User: The target is 6-pyruvoyl tetrahydrobiopterin synthase from the Komodo dragon, Varanus komodoensis. What site does this 69-residue minibinder face?

Target: MRRAHARCHSAGARRPRASQGMAPPLRPAGPRRLARVTRSLSFSASHRLHSKLLSDEENQKLFGKCNNPNGHGHNYKVEVTVRGEIDPTTGMVINLADLKDHLEEAIMQPLDHKNLDKDVPYFADVVSTTENVAVFIWGNLLKHLPEGSLYKVKIYETDKNSVVYKGEEK

Starting binder: GIYEELKELAKKLKNPRFREAAERWIEKGEKKGVKVSEKFKKYLERYAKKGKNDQEIYFILYFFADSIQ

The two are predicted to dock like this:
């Protein structure tokens, strides 16, 4: 039962396994299995939709109510998906305690309870659309995650509006 | 050195606001003599040679600025 397995591993970050001392001689003999692991969290932030490359009139036409200089806020939900091989020794794609810490550093610390435009220097000159928040989170996660393992960032700015970013370029 | 590499990266930015912000960040770190972390050096080696659109370059330089706080 995969759900129980994931919960057991994350419950106590210091759960030493008897087999962890058996280092390099173990090689998987069978096919390598891939899995995707998702962890989610939520943060609250305020912002204004405003482009410094547009006039005030253009901003008002484009963003409407979202251009109000007093700003507005969302309770964002973020799903981060990592993809990789299931390690035949540990049974993990990634250590879930490590993933939790990576999300804390990449998402909660910089964004939670912040005004995105005023408190996060990246957004001083990048419009703080949900798309750009996803790109920012993606870049932050790349600081911590194994190369090539980050698969998807999905953000809900409301329960009806979401963005998926997978690191795609034209 | 590393600061010259960062300055060359910032010159590639087409958005003038990105370029001005990045140049300020680089100059501040250079004047204070801040040593660039190994974590940032690895990130730069891994991701800057794809070098591409403004947002990717701008994020790299933002990470530089954040890493020398």
């Amino acid at each position: 039962m995969r759900r129980a397995h994931a919960r057991c591993h994350s419950a106590g970050a210091r759960r030493p396994r008897a087999s962890q001392g058996m280092a390099p001689p173990l090689r998987p003999a069978g096919p390598r299995r891939l899995a995707r692991v998702t962890r989610s969290l939520s943060f609250s932030a305020s912002h204004r939709l405003h482009s410094k490359l547009l006039s005030d009139e253009e901003n008002q036409k484009l963003f409407g109510k979202c251009n109000n200089p007093n700003g507005h806020g969302h309770n964002y939900k973020v799903e981060v998906t990592v993809r990789g091989e299931i390690d035949p020794t540990t049974g993990m794609v990634i250590n879930l305690a490590d993933l939790k810490d990576h999300l804390e550093e990449a998402i909660m610390q910089p964004l939670d309870h912040k005004n995105l435009d005023k408190d996060v220097p990246y957004f001083a000159d990048v419009v703080s659309t949900t798309e750009n928040v996803a790109v920012f989170i993606w870049g932050n996660l790349l600081k911590h995650l194994p190369e090539g393992s980050l698969y998807k960032v999905k953000i809900y700015e409301t329960d009806k509006n979401s963005v998926v970013y997978k690191g795609e370029e034209k | 050195g590393i600061y010259e590499e960062l300055k060359e990266l910032a010159k590639k930015l087409k958005n003038p606001r990105f370029r001005e912000a990045a140049e300020r960040w680089i100059e501040k770190g250079e004047k204070k003599g801040v040593k660039v972390s190994e974590k940032f050096k690895k990130y730069l080696e891994r991701y800057a040679k794809k070098g591409k659109n403004d947002q990717e370059i701008y994020f790299i330089l933002y990470f530089f600025a954040d890493s020398i706080q």

Model: It faces a largely helical surface, where the target's P121, Y122, V126, F136 and L142 offer nonpolar packing beside the charged K52, D125, K143, E147 and E169. Every structure and outcome here reflects a model's prediction of the interface, not a laboratory measurement.

User: Round one mutates the binder: R to F at position 17 and Y to H at position 62. What happens?

Model: Predicted affinity decreases sharply. In the starting design, R17 on helix 2 forms a salt bridge with target D125, while Y62 on helix 4 rests against target P121, Y122 and F136. The variant has no reliable placement, so either the lost charge or the smaller, more polar ring could be responsible. The start remains the baseline, the best design so far.

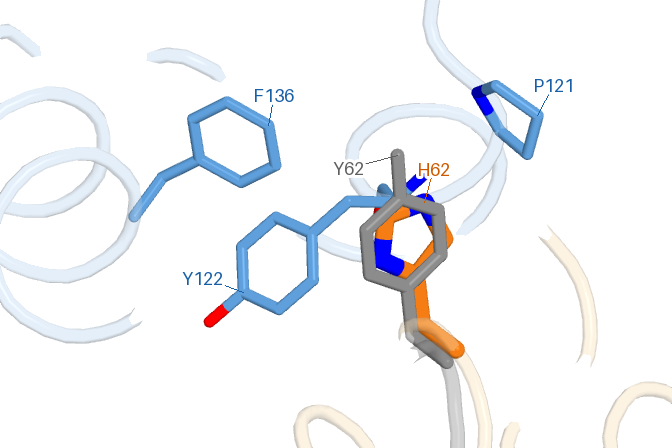
Y to H at position 62 near target P121, Y122 and F136, with the old side chain gray, the new one orange and target residues blue. Each close-up shows one of several predicted models, with close polar atoms joined by dashes; the discussion ignores those that don't recur across predictions.

User: What about F to H at position 18 and R to H at position 46?

Model: The pair is predicted to be strongly deleterious. Binder F18 lies against target D125 and V126, and R46 on helix 3 pairs with target E147. Histidine, polar and mostly uncharged, may replace neither well, though the model cannot settle on a pose.

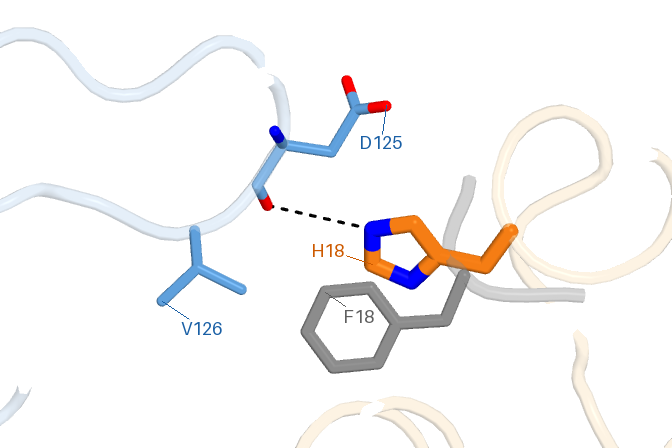
F to H at position 18, beside target D125 and V126.

User: And F to D at position 18, K to L at 39, Y to W at 43 and Y to F at 58?

Model: This variant is far less likely to bind, by the model. In the baseline, K39 touches target K143 and H144, Y43 meets target L142 and K143, and Y58 covers target Y122 and V126. The new D18 might repel target D125, but four mutations and an uncertain pose leave the cause open.

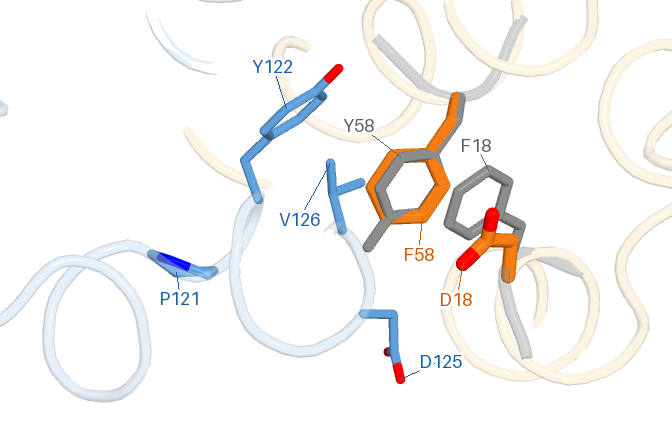
Y to F at position 58 and F to D at position 18, overlaid on the earlier pose with target P121, Y122, D125 and V126.

User: What comes of E to Q at position 56 and D to E at position 66?

Model: Predicted affinity increases, and this becomes the baseline. On helix 4, E56 sits near target E169, acid against acid, whereas neutral Q56 packs against that residue and hydrogen-bonds to it. Position 66 keeps its salt bridge to target K143. Relief of repulsion is a plausible explanation, although neither mutation is tested alone.

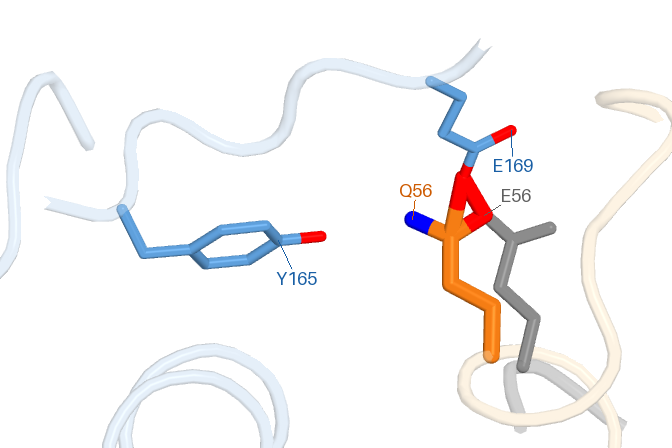
E to Q at position 56, with target Y165 and E169.

User: How about K to L at position 50 and Y to D at position 62?

Model: They are expected to reduce affinity greatly. Binder K50 only grazes target E169, but Y62 covers a nonpolar patch that would probably accommodate a small acid poorly. No dependable pose emerges to confirm this.

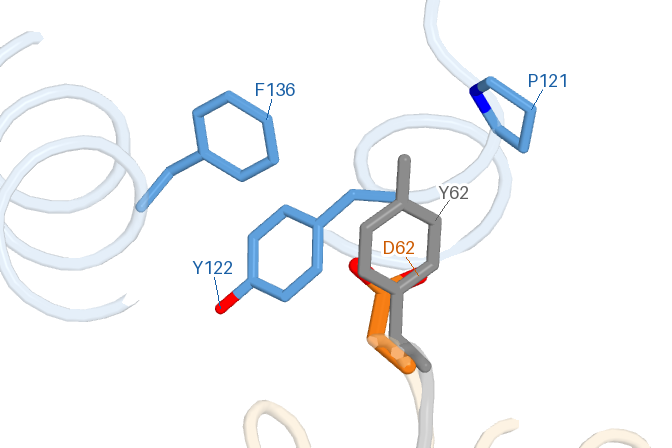
Y to D at position 62, superimposed on the earlier pose with target P121, Y122 and F136.

User: And F to M at position 63 with E to Q at position 66?

Model: Predicted affinity decreases steeply. Both baseline residues engage target K143, F63 through packing and E66 through charge. The variant cannot be placed confidently, perhaps because it weakens both holds on that lysine.

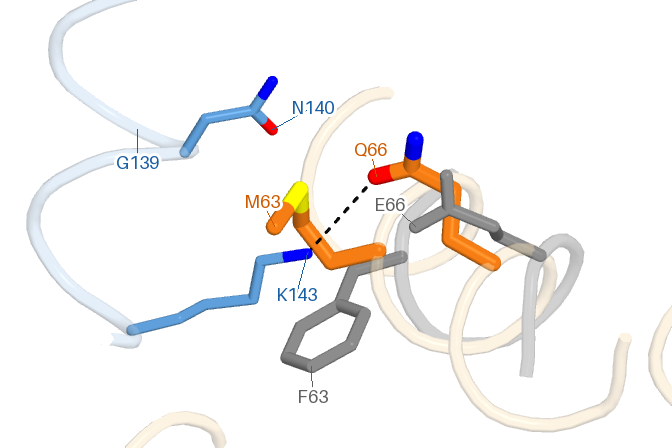
F to M at position 63 and E to Q at position 66, near target G139, N140 and K143.

User: Round seven has N to D at position 15, R to L at 46, Y to L at 58 and E to Q at 66. How does it fare?

Model: It is predicted to be highly deleterious, with no trustworthy pose. The binder's loop residue N15 merely brushes target L53. The other mutations remove the charges that pair with target E147 and K143, plus the ring against target Y122 and V126. Any of these could contribute.

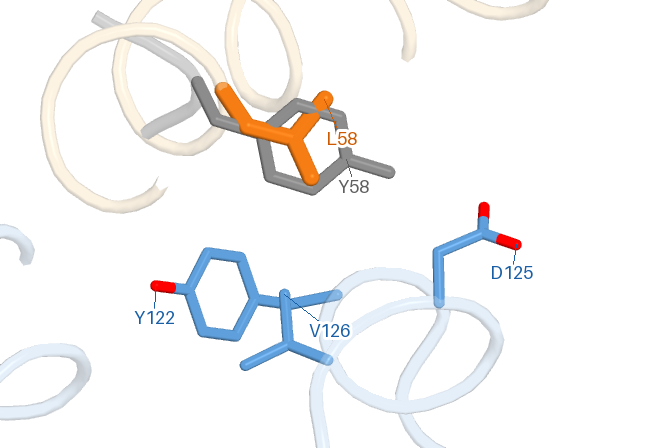
Y to L at position 58, with target Y122, D125 and V126.

User: What about R to D at position 17 and Y to M at position 47?

Model: Binding is much less likely, by the model. D17 replaces the salt bridge to target D125 with a like-charge encounter, and M47 scarcely reaches target L142, where Y47 packs. Binder Y43 and F59 also lose contacts, suggesting that the disturbance spreads.

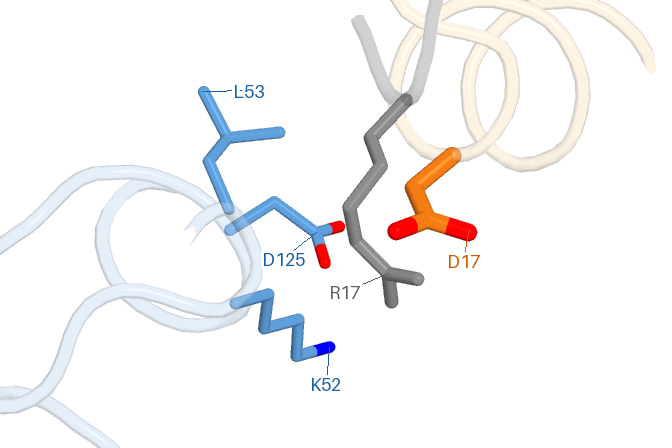
R to D at position 17, beside target K52, L53 and D125.

User: And Q to L at position 55 with Q to E at position 56?

Model: Predicted affinity decreases substantially. L55 packs against target V126 and V135, where Q55 makes only glancing contacts nearby. E56 hydrogen-bonds to target Y165 but puts a negative charge back beside target E169. That repulsion may outweigh the added packing, or leucine may itself fit poorly.

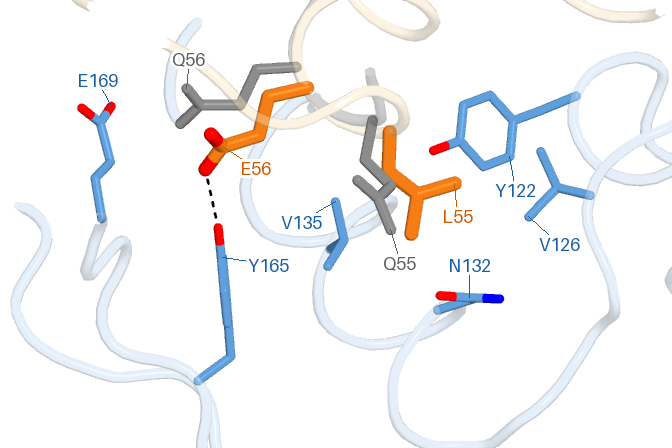
Q to L at position 55 and Q to E at position 56, with target Y122, V126, N132, V135, Y165 and E169.

User: What do G to S at position 51 and E to D at position 66 do?

Model: They are predicted to be about neutral, so the baseline stays. Binder loop position 51 loses a faint contact with target E169, and the shorter D66 hardly reaches target K143. This hints that round four owes more to Q56 than to E66.

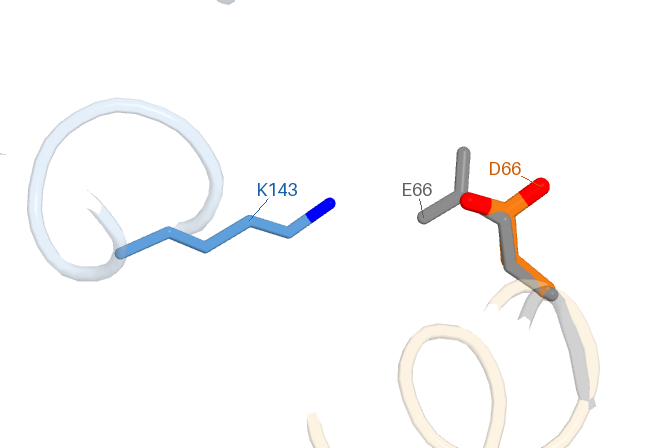
E to D at position 66, next to target K143.

User: How about F to L at position 18 and A to K at position 21?

Model: They are expected to enhance affinity, and both join the baseline. L18 preserves the packing against target D125 and V126. Also on helix 2, A21 barely reaches target D125, whereas K21 forms a salt bridge with it. That added attraction may explain the gain, even as binder Q56 stops packing against target E169.

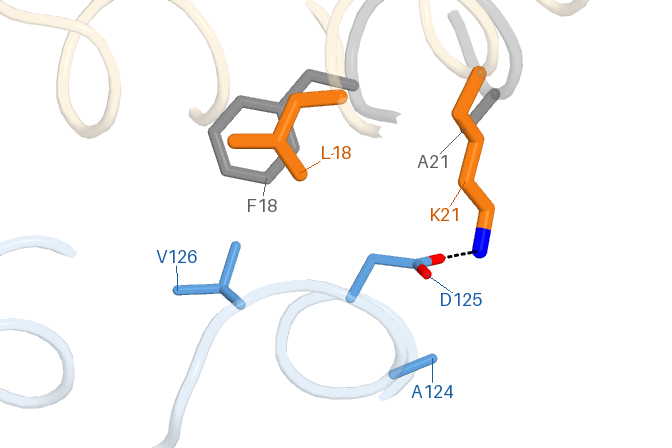
F to L at position 18 and A to K at position 21, with target A124, D125 and V126.

User: And K to R at position 21 with Y to W at position 47?

Model: Predicted affinity decreases. R21 keeps the bridge to target D125 and touches target A124, but approaches the target's positive K52. W47 still meets target L142, while binder Y43 loses its contacts with target G139, L142 and K143. Repulsion or crowding may outweigh the contacts gained by binder R17, Q55 and Q56.

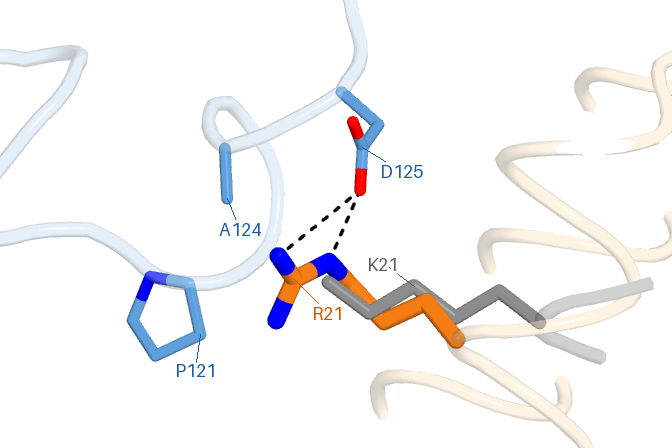
K to R at position 21, near target P121, A124 and D125.

User: What about Y to K at position 47 and Y to F at position 62?

Model: The pair is predicted to be severely deleterious. Lysine puts a charge where a ring meets target L142, and F62 lacks tyrosine's hydroxyl at the patch around target Y122. Without a credible pose or separate tests, even the conservative mutation cannot be assumed harmless.

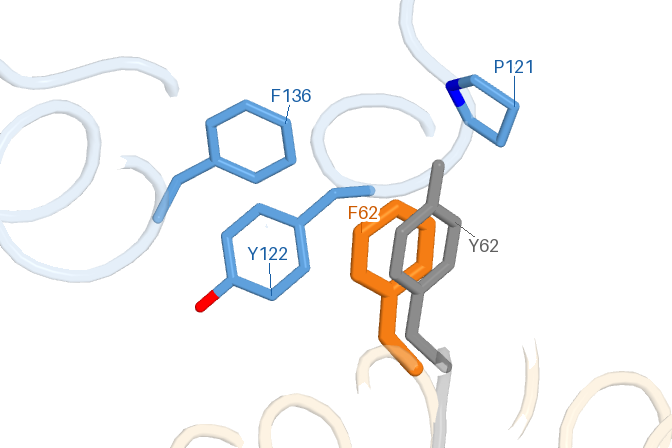
Y to F at position 62, with target P121, Y122 and F136.

User: Round fourteen has N to T at position 15, K to R at 50, G to A at 51 and F to Y at 63. What happens?

Model: The set is predicted to be beneficial and becomes the baseline. K50 has no stable partner, but R50 forms a salt bridge with target E147, alongside binder R46. T15 and Y63 retain packing against target L53 and K143 respectively, A51 makes no lasting contact, and L18 loses target V126. The new bridge is a plausible contributor, though it is not isolated.

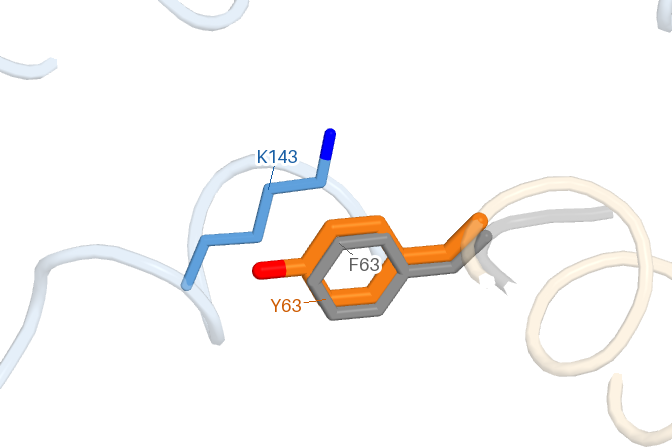
F to Y at position 63, beside target K143.

User: And R to H at position 46 with Q to Y at position 55?

Model: They are expected to reduce affinity. H46 still touches target E147, but a hydrogen bond replaces the salt bridge. Y55 meets target V126, giving up Q55's backbone hydrogen bond with target Y122 and its packing against target V135. Either trade could be costly.

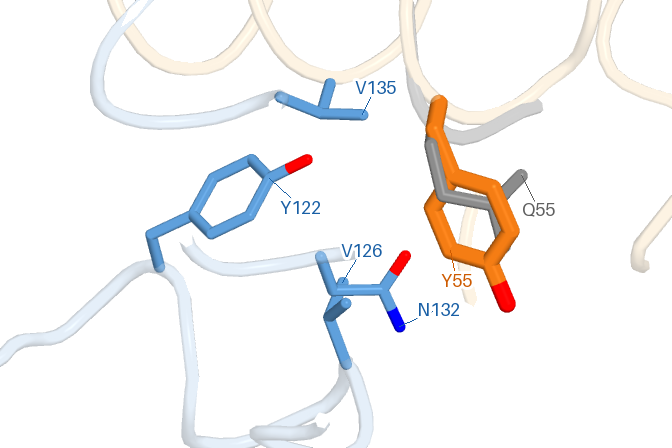
Q to Y at position 55, with target Y122, V126, N132 and V135.

User: How about Q to H at position 56 and F to L at position 59?

Model: Predicted affinity decreases sharply. H56 keeps a hydrogen bond to target Y165 and adds one to target E169. F59 spans target Y122, F136, G139, N140 and K143, while L59 reaches only Y122, V135 and F136. Binder Y63 gains contacts, but Y43 loses its hydrogen bond to target G139 and R50 its salt bridge. The F59 ring may help seat the wider interface.

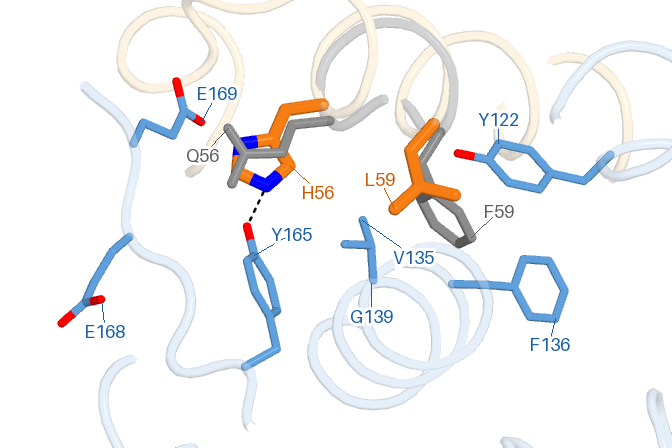
F to L at position 59 and Q to H at position 56, with target Y122, V135, F136, G139, Y165, E168 and E169.

User: Which design is best overall?

Model: The round fourteen design, which also carries the mutations of rounds four and eleven. By the model, it is far more likely to bind than the start, and its interface is confidently predicted.

Final binder: GIYEELKELAKKLKTPRLREKAERWIEKGEKKGVKVSEKFKKYLERYAKRAKNDQQIYFILYYFAESIQ

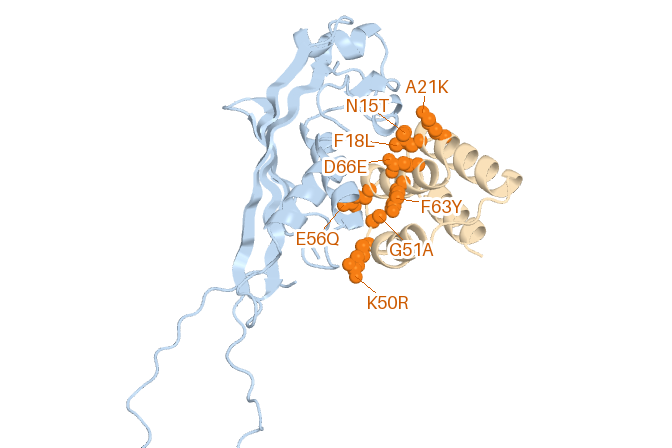
The final complex, with the target pale blue, the binder pale orange and side chains that differ from the start as orange spheres.

User: What does this target want from a binder?

Model: The predictions favor an aromatic core: binder Y58, F59 and Y62 over the patch around target Y122 and F136, Y43 and Y47 against target L142, and a ring at position 63 against target K143. Around it, they favor complementary charges: R17 and K21 for target D125, R46 and R50 for target E147, and an acid at position 66 near target K143. Neutral glutamines suit positions 55 and 56, and a nonpolar side chain suits position 18.

They disfavor acids facing target D125 or E169, smaller or charged replacements for the core rings, and loss of the arginine salt bridges. Extra bulk at positions 21 and 47 also fares worse. Because every round combines mutations, these preferences for individual positions remain inferences.